# Designing a minibinder for a Herpetosiphonaceae bacterium response regulator transcription factor

Target: MSNSLNAHGFQQEATASILVLVDAPQGSALRELEHMDNKGRLVIVTTHNPCPEYWEDLWSFQPAVLLVGDSLGDELHDAITRAAQGDHYRSTPGYSTVLTVPERIVLHYIARGWSLERIAEARGVSSKTVSNTITTICEKLGLSDRSAAMLYYWGRLDLLV

Starting binder: MRRRRRRFEEEFEFDGEIVSPEDFDEEDEDGDGIIIMFFEDYEEMLEALADIIKRFTDETGRTVTIELKFENGEPIAMRVRLRRRRR

Here is the predicted structure of the unmutated complex.
Amino acid sequence: MSNSLNAHGFQQEATASILVLVDAPQGSALRELEHMDNKGRLVIVTTHNPCPEYWEDLWSFQPAVLLVGDSLGDELHDAITRAAQGDHYRSTPGYSTVLTVPERIVLHYIARGWSLERIAEARGVSSKTVSNTITTICEKLGLSDRSAAMLYYWGRLDLLV
Amino acid sequence: MRRRRRRFEEEFEFDGEIVSPEDFDEEDEDGDGIIIMFFEDYEEMLEALADIIKRFTDETGRTVTIELKFENGEPIAMRVRLRRRRR
């Protein structure tokens, strides 16, 4: 009778818990993940941010489950079951980032309001290299400038006048 | 004899939309309000979870963190943590 799963996918005989982070307002789940010790915790993250680079940054914290879009009953049940089974699962729309990993890192720093010099220092490259990377990011994403890139990352392009 | 004042009453003045101080079951040291919910079965918990996620996605802009607690595979509680609104 060892290792039997119940209807919810748990294999434990004792208390278990699953942490659900709701990304509302958008950006809040990332902030929680950055400031929490989630080692050994079963975390489900839900978000409506349409930015795939943001999804990758959430994913880098290794939550048990990432759900993008509406989180209705069947999807939540599946998320709980997968989290209980120790899966590492994500449900995202059918598009993905066009950025390389280094470009996504720069985009995140832009979204944090870092200066070119601070980004260059953190990445160990010249400020000219960072500036070129920002230009490439904006070209790939169809964005006018770094302010638009910042709003894009937080899912707030709707705020552009 | 003095009446004991709960910390919730002083630190959880919300816009009046979601909770009053009397609705919180617990308070942590950061002043976040905690509501504890119990359920007869898993499907009841799942419906409540979906409703909370939708409500906080659509309306408040408040950060909520939800902890689902299970014992021997059965749901025993949902702890809903409401973060204090930043100015």
């Amino acid at each position: 009778m060892s290792n039997s799963l119940n209807a919810h996918g748990f294999q434990q005989e004792a208390t278990a818990s699953i942490l659900v982070l709701v990304d509302a307002p958008q950006g809040s789940a990332l902030r929680e993940l950055e400031h929490m010790d989630n080692k050994g915790r079963l975390v489900i993250v839900t978000t409506h941010n349409p930015c795939p680079e943001y999804w990758e940054d959430l994913w880098s914290f290794q939550p048990a489950v990432l759900l993008v879009g509406d989180s209705l009953g069947d999807e939540l049940h599946d998320a709980i079951t997968r989290a209980a089974q120790g899966d590492h699962y994500r449900s995202t729309p059918g598009y993905s980032t066009v950025l390389t990993v280094p470009e996504r890192i720069v985009l995140h720093y832009i979204a944090r309001g870092w200066s070119l010099e601070r980004i260059a220092e953190a990445r160990g490259v010249s400020s000219k290299t960072v500036s070129n990377t920002i230009t490439t990011i904006c070209e790939k994403l169809g964005l006018s400038d770094r302010s638009a890139a910042m709003l894009y990352y937080w899912g707030r392009l709707d705020l552009l006048v | 004899m003095r009446r004991r004042r709960r910390r919730f009453e002083e630190e959880f003045e919300f816009d009046g939309e979601i909770v009053s101080p009397e609705d919180f079951d617990e308070e942590d040291e950061d002043g976040d309000g905690i509501i504890i919910m119990f359920f007869e079965d898993y499907e009841e918990m799942l419906e409540a979870l979906a409703d909370i996620i939708k409500r906080f996605t659509d309306e408040t802009g408040r950060t909520v963190t939800i902890e689902l607690k299970f014992e021997n595979g059965e749901p025993i509680a949902m702890r809903v943590r409401l973060r204090r609104r930043r100015r």

Nothing here was measured: all structures and effects on binding are computed predictions.

## Variant 1

Q: Can I order binder variant p.Met45Trp/p.Thr57Tyr/p.Arg86Pro without expecting to lose binding?

A: No, predicted binding drops sharply. In the binder's second helix, Met45 grazed target Ile80 and Thr57 rested against target His48. Larger rings might crowd these sites, but no reliable complex emerges to show it.

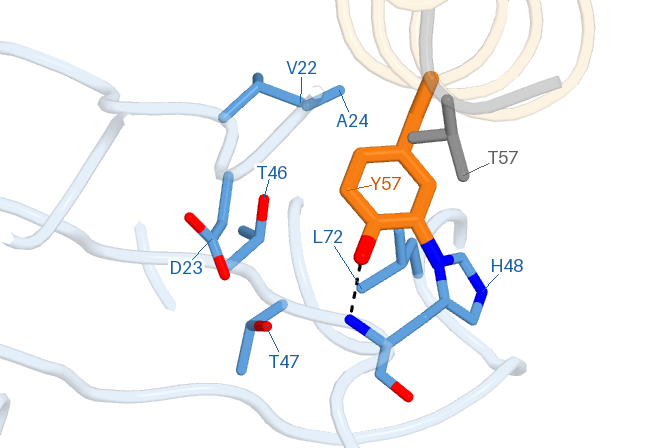
p.Thr57Tyr near target Val22, Ala24 and His48, with old side chains gray, new ones orange and target residues blue. Dashes in these pictures mark polar contacts in a single prediction; only those that persist from model to model count as bonds in the text.

## Variant 2

Q: Is p.Ala50Leu/p.Phe70Tyr/p.Arg83Glu predicted to be favourable or unfavourable for binding?

A: Strongly unfavourable, with no dependable placement. Binder Phe70, on strand 4, lay against target Phe10 and Ile18, while loop residue Arg83 formed a salt bridge with target Glu32. Glutamate could turn that attraction into repulsion.

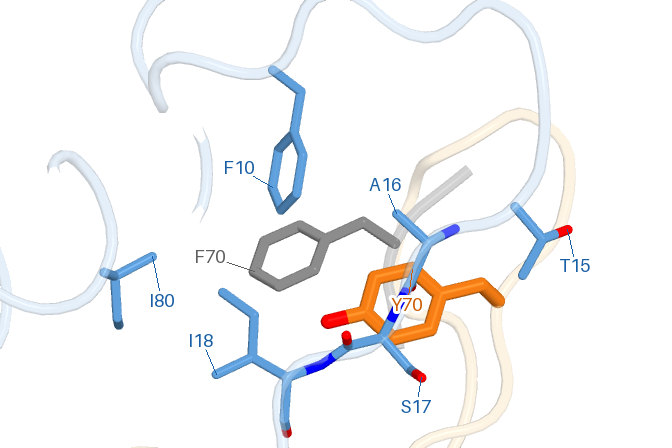
p.Phe70Tyr, overlaid on the earlier pose, near target Phe10 and Ile18.

## Variant 3

Q: If p.Leu49Val/p.Ile53Val/p.Glu74Arg were made, would predicted binding suffer?

A: Yes, severely, and the binder's position becomes uncertain. Its helix residues Leu49 and Ile53 both met target Leu76, with Ile53 also reaching target Val22. Shorter valines may underfill this hydrophobic patch.

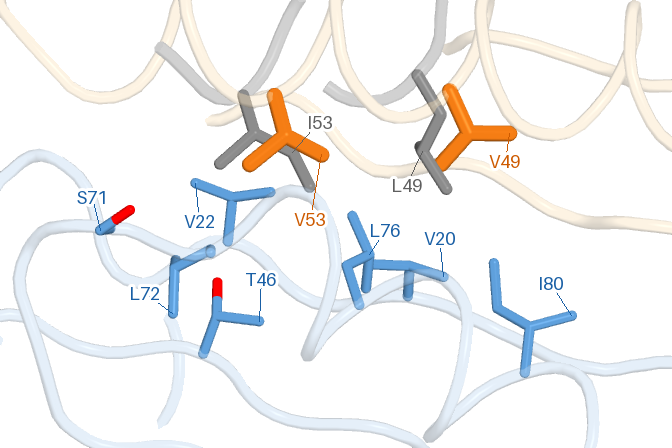
p.Ile53Val and p.Leu49Val near target Val22 and Leu76.

## Variant 4

Q: True or false: p.Tyr42Ile/p.Leu46Lys/p.Gly73Asn changes predicted binding very little.

A: False; it deteriorates greatly. On the binder's helix, Ile42 loses tyrosine's hydrogen bond to target His77 and its packing there and on target Ile80. Lys46 still touches His77 but abandons target Leu76, a poor partner for a charged group.

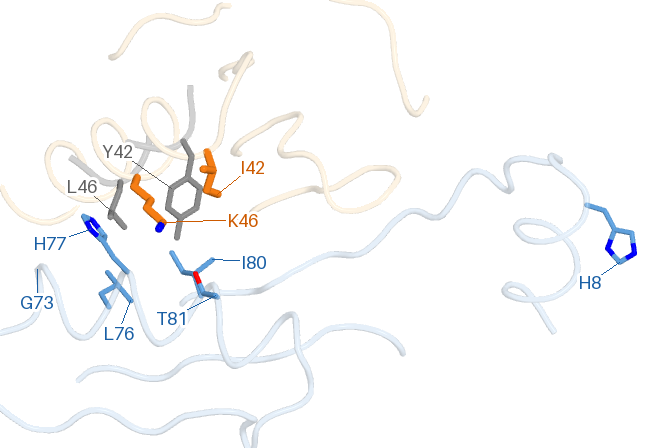
p.Leu46Lys and p.Tyr42Ile near target Leu76, His77 and Ile80.

## Variant 5

Q: Would p.Leu46Phe/p.Val64Lys/p.Leu68Phe lose its modelled grip on the target?

A: Yes, its grip loosens. Binder Phe68 keeps leucine's strand contacts with target Ile18, Val20 and Ile80, but Phe46 trades target Leu76 for Ile80. The binder shifts, perhaps to accommodate the rings, and its Tyr42 leaves target His77 and Ile80.

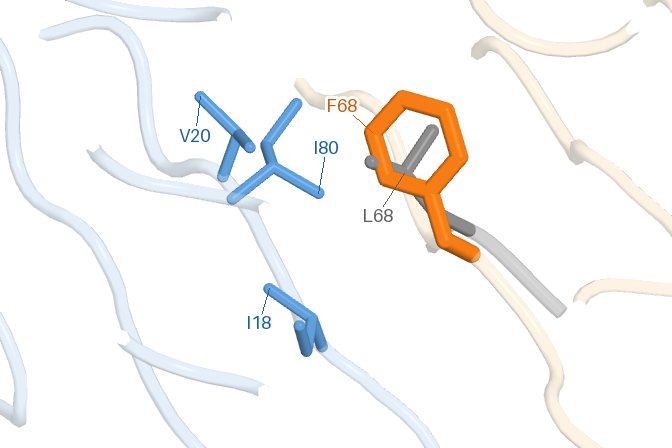
p.Leu68Phe near target Ile18, Val20 and Ile80.

## Variant 6

Q: Can I order p.Thr57Phe/p.Thr65Val/p.Glu71Arg without expecting to lose binding?

A: Yes, binding is predicted to improve. Where threonine met only target His48, binder Phe57 also covers target Val22, Ala24, Thr46 and Thr47. Strand residue Val65 keeps target Leu19 and Leu21 and adds Glu32; Arg71 stays peripheral. Broader packing plausibly helps, though no replacement is isolated. All three carry forward.

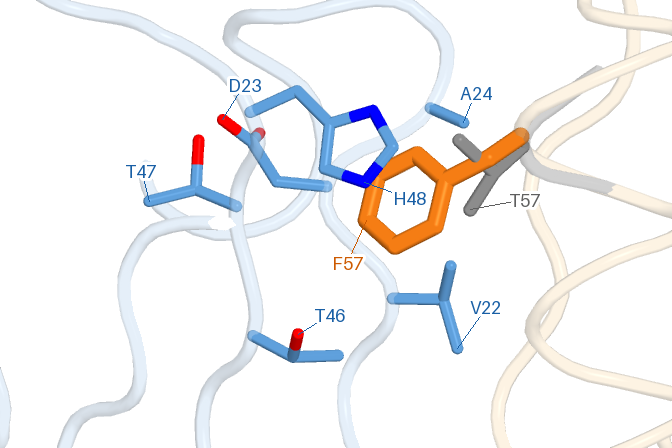
p.Thr57Phe near target Val22, Ala24, Thr46, Thr47 and His48.

## Variant 7

Q: Is p.Tyr42Leu/p.Arg62Lys/p.Arg85Glu predicted to be favourable or unfavourable?

A: Strongly unfavourable against the best design so far. Binder Leu42 loses tyrosine's hydrogen bond and packing with target His77, while positions 62 and 85 remain marginal. As with isoleucine, the missing polar group may matter.

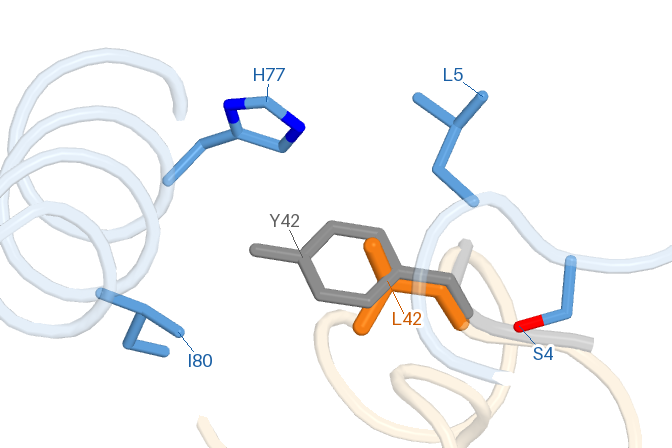
p.Tyr42Leu near target His77 and Ile80.

## Variant 8

Q: If p.Leu68Val/p.Phe70Trp/p.Arg83Glu were made, would predicted binding suffer?

A: Yes, badly; no convincing complex forms. Binder Leu68 and Phe70 paired with the target's strand through their backbones, and Leu68 packed against target Val20 and Ile80. Resizing them may spoil that fit, but the charge reversal at 83 could also be responsible.

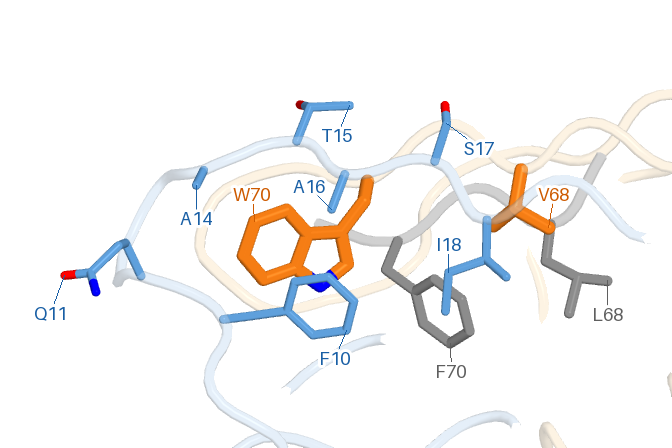
p.Phe70Trp and p.Leu68Val, overlaid on the earlier pose, near target Phe10, Ala16 and Ile18.

## Variant 9

Q: True or false: p.Phe70Tyr/p.Glu74Arg/p.Arg83Glu changes predicted binding very little.

A: False; it falls steeply, without a trustworthy pose. Binder Glu74 only brushed target Ser2. Likelier causes, shared with variant 2, are the hydroxyl added at 70, which packed against target Leu5 and Ile18, and the acid replacing target Glu32's partner.

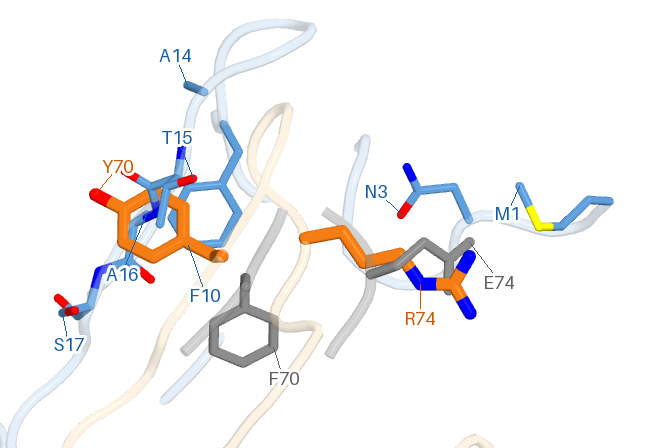
p.Phe70Tyr and p.Glu74Arg, overlaid on the earlier pose, near target Asn3, Phe10 and Ala16.

## Variant 10

Q: Would p.Gly61Asn/p.Val64Glu/p.Arg83Leu lose its modelled grip?

A: Yes, considerably. On the binder's strand, Glu64 only skims target Val22, where valine packed, and uncharged Leu83 gives up the salt bridge to target Glu32. Either loss could contribute.

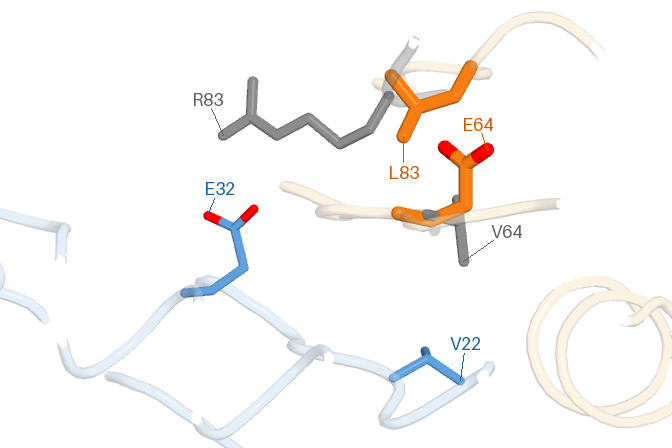
p.Val64Glu and p.Arg83Leu near target Val22 and Glu32.

## Variant 11

Q: Can I order p.Phe57Met/p.Phe70Met/p.Asn72Asp without expecting to lose binding?

A: No, a large drop is predicted. Binder Met57 loses target Ala24, and Met70 exchanges target Leu5 for Ala16. In the following loop, Asp72 keeps a backbone bond to target Ala14 but loses asparagine's other contacts with target Gln12, Glu13 and Ala14. Aspartate's side chain cannot donate those hydrogen bonds.

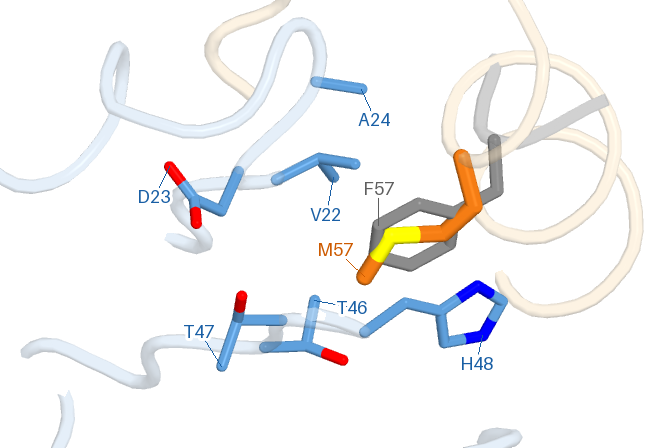
p.Phe57Met near target Val22, Ala24 and His48.

## Variant 12

Q: Is p.Phe57Met/p.Thr63Lys/p.Lys69Ile predicted to be favourable or unfavourable?

A: Unfavourable, though less so than variant 11. Binder Lys63 retains the contact with target Ser28, and position 69 stays peripheral. Met57 again misses target Ala24, suggesting that a flexible chain covers this patch less well than a flat ring.

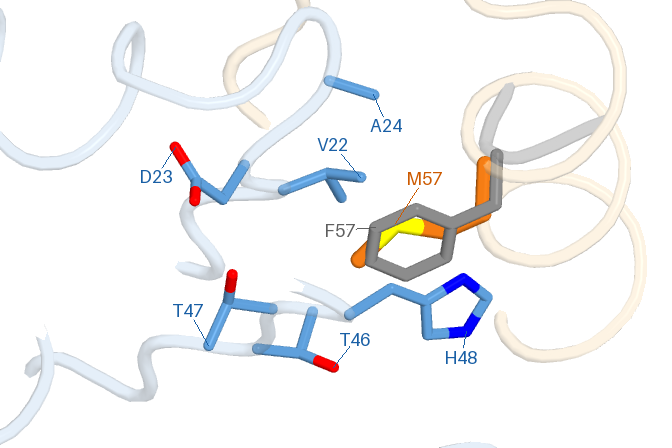
p.Phe57Met near target Ala24, Thr46 and Thr47.

## Variant 13

Q: If p.Phe56Met/p.Thr60Pro/p.Thr63Ser were made, would predicted binding suffer?

A: No, it would improve, and all three replacements carry forward. Binder helix residue Met56 packs against target Val22, whereas phenylalanine only grazed target Ala24. In the loop, Pro60 newly brushes target Ala24 and Pro25, while Ser63 eases off target Ser28. These small changes do not clearly explain the gain.

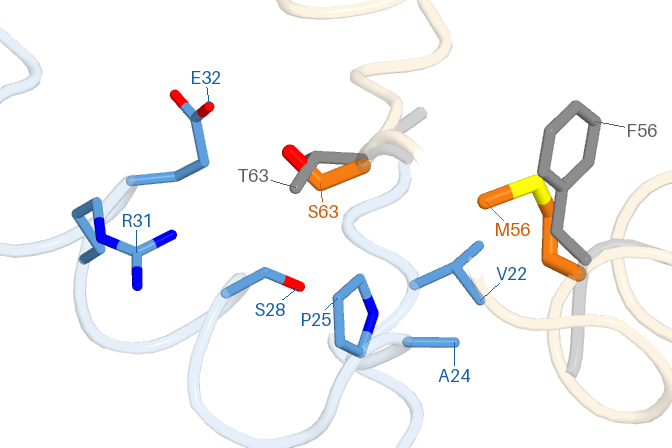
p.Thr63Ser and p.Phe56Met near target Val22, Ala24 and Ser28.

## Variant 14

Q: True or false: p.Phe57Asp/p.Arg71Met/p.Arg83His changes predicted binding very little.

A: False; it deteriorates. Binder Asp57 hydrogen-bonds to target His48 but surrenders the ring's wider packing, and His83 replaces the salt bridge to target Glu32 with a hydrogen bond. Met71's new packing on target Thr15 apparently cannot compensate.

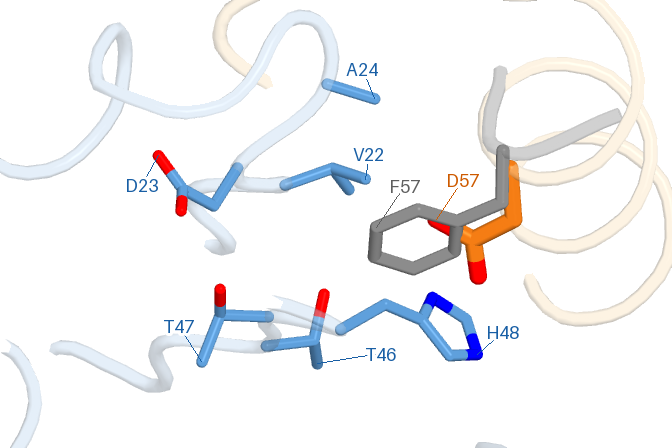
p.Phe57Asp near target Val22, Thr46 and His48.

## Variant 15

Q: Would p.Met45Lys/p.Phe57Asn/p.Glu67Phe lose its modelled grip?

A: Yes, drastically, leaving no credible pose. The binder gains a charge near hydrophobic target Ile80, loses its ring at 57, and removes the carboxylate at 67 that hydrogen-bonded to target Ser17. Their effects cannot be separated.

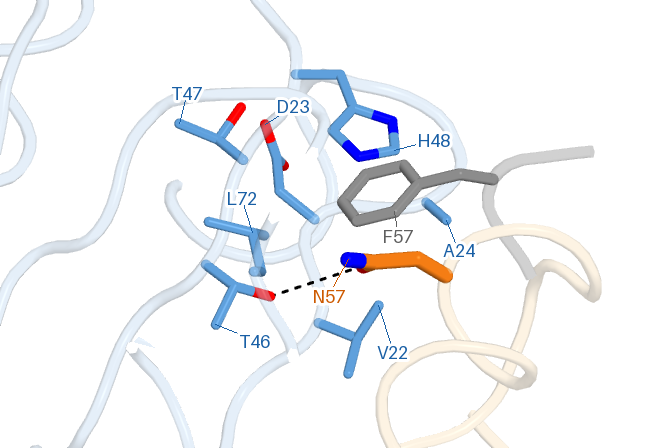
p.Phe57Asn near target Val22, Ala24 and His48.

## Variant 16

Q: Can I order p.Tyr42Glu/p.Met56Ala/p.Lys69Glu without expecting to lose binding?

A: Yes, predicted binding holds about steady, so the best design so far stays. Binder Glu42 sheds tyrosine's packing but keeps a hydrogen bond to target His77, suggesting that the bond matters more than the ring. Ala56 largely releases target Val22, while a new salt bridge between binder Glu67 and target Arg41 may offset the losses.

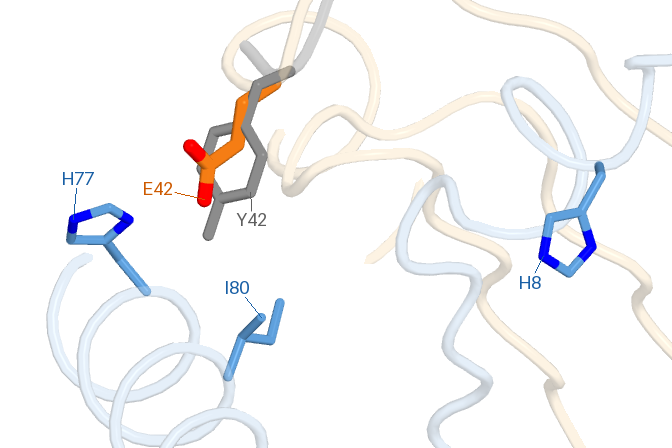
p.Tyr42Glu near target His8, His77 and Ile80.

## Variant 17

Q: Is p.Tyr42Asp/p.Phe57Ala/p.Val65Leu predicted to be favourable or unfavourable?

A: Strongly unfavourable, with no reliable docking. Binder Asp42 may be too short to reach target His77, Ala57 removes the ring, and Leu65 adds bulk where valine met target Leu21 and Glu32.

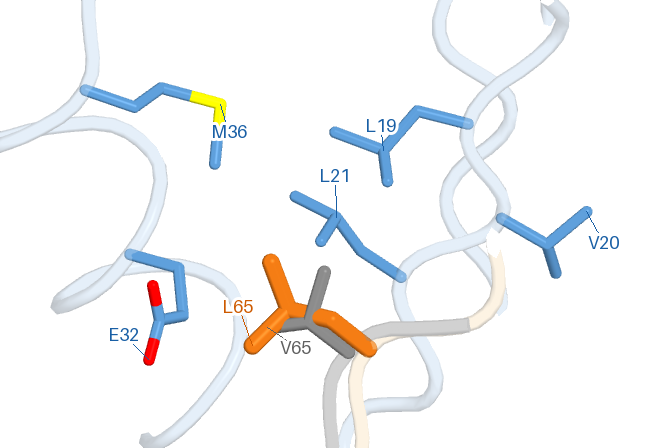
p.Val65Leu near target Leu19, Leu21 and Glu32.

## What this target wants

The best design overall is variant 13, which includes variant 6's replacements and has a confidently modelled interface.

Final binder: MRRRRRRFEEEFEFDGEIVSPEDFDEEDEDGDGIIIMFFEDYEEMLEALADIIKRMFDEPGRSVVIELKFRNGEPIAMRVRLRRRRR

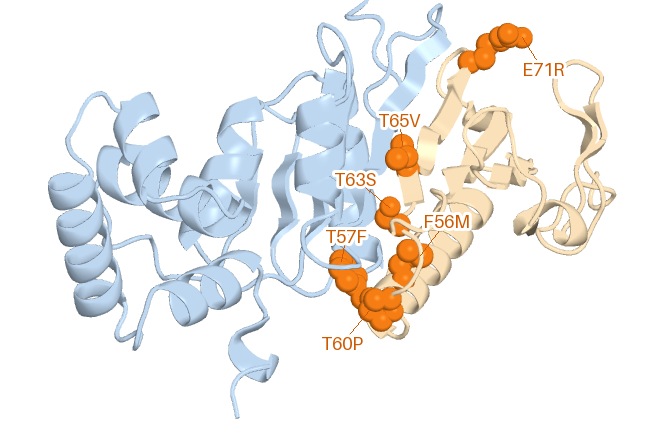
The final complex, target pale blue and binder pale orange, with side chains that differ from the start as orange spheres.

Every variant combined replacements, so preferences at single positions are inferences. The predictions favour a binder strand whose residues 66, 68 and 70 pair through the backbone with target Val20, Ile18 and Ala16. Along it, they favour hydrophobic Val65, Leu68 and Phe70, with polar Glu67 facing target Ser17 and Asn72 just beyond, beside target Glu13 and Ala14.

On the binder's helix, they favour phenylalanine at 57, spanning target Val22 to His48, and aliphatic Leu46 and Ile53 against target Leu76. Position 42 appears to need a long side chain that hydrogen-bonds to target His77, such as tyrosine or glutamate. In the tail, Arg83 complements target Glu32.

The predictions argue against aliphatic residues at 42, small or polar ones at 57, charges at 46 or 64, shortening Leu49 and Ile53, and replacing Phe70 or Arg83.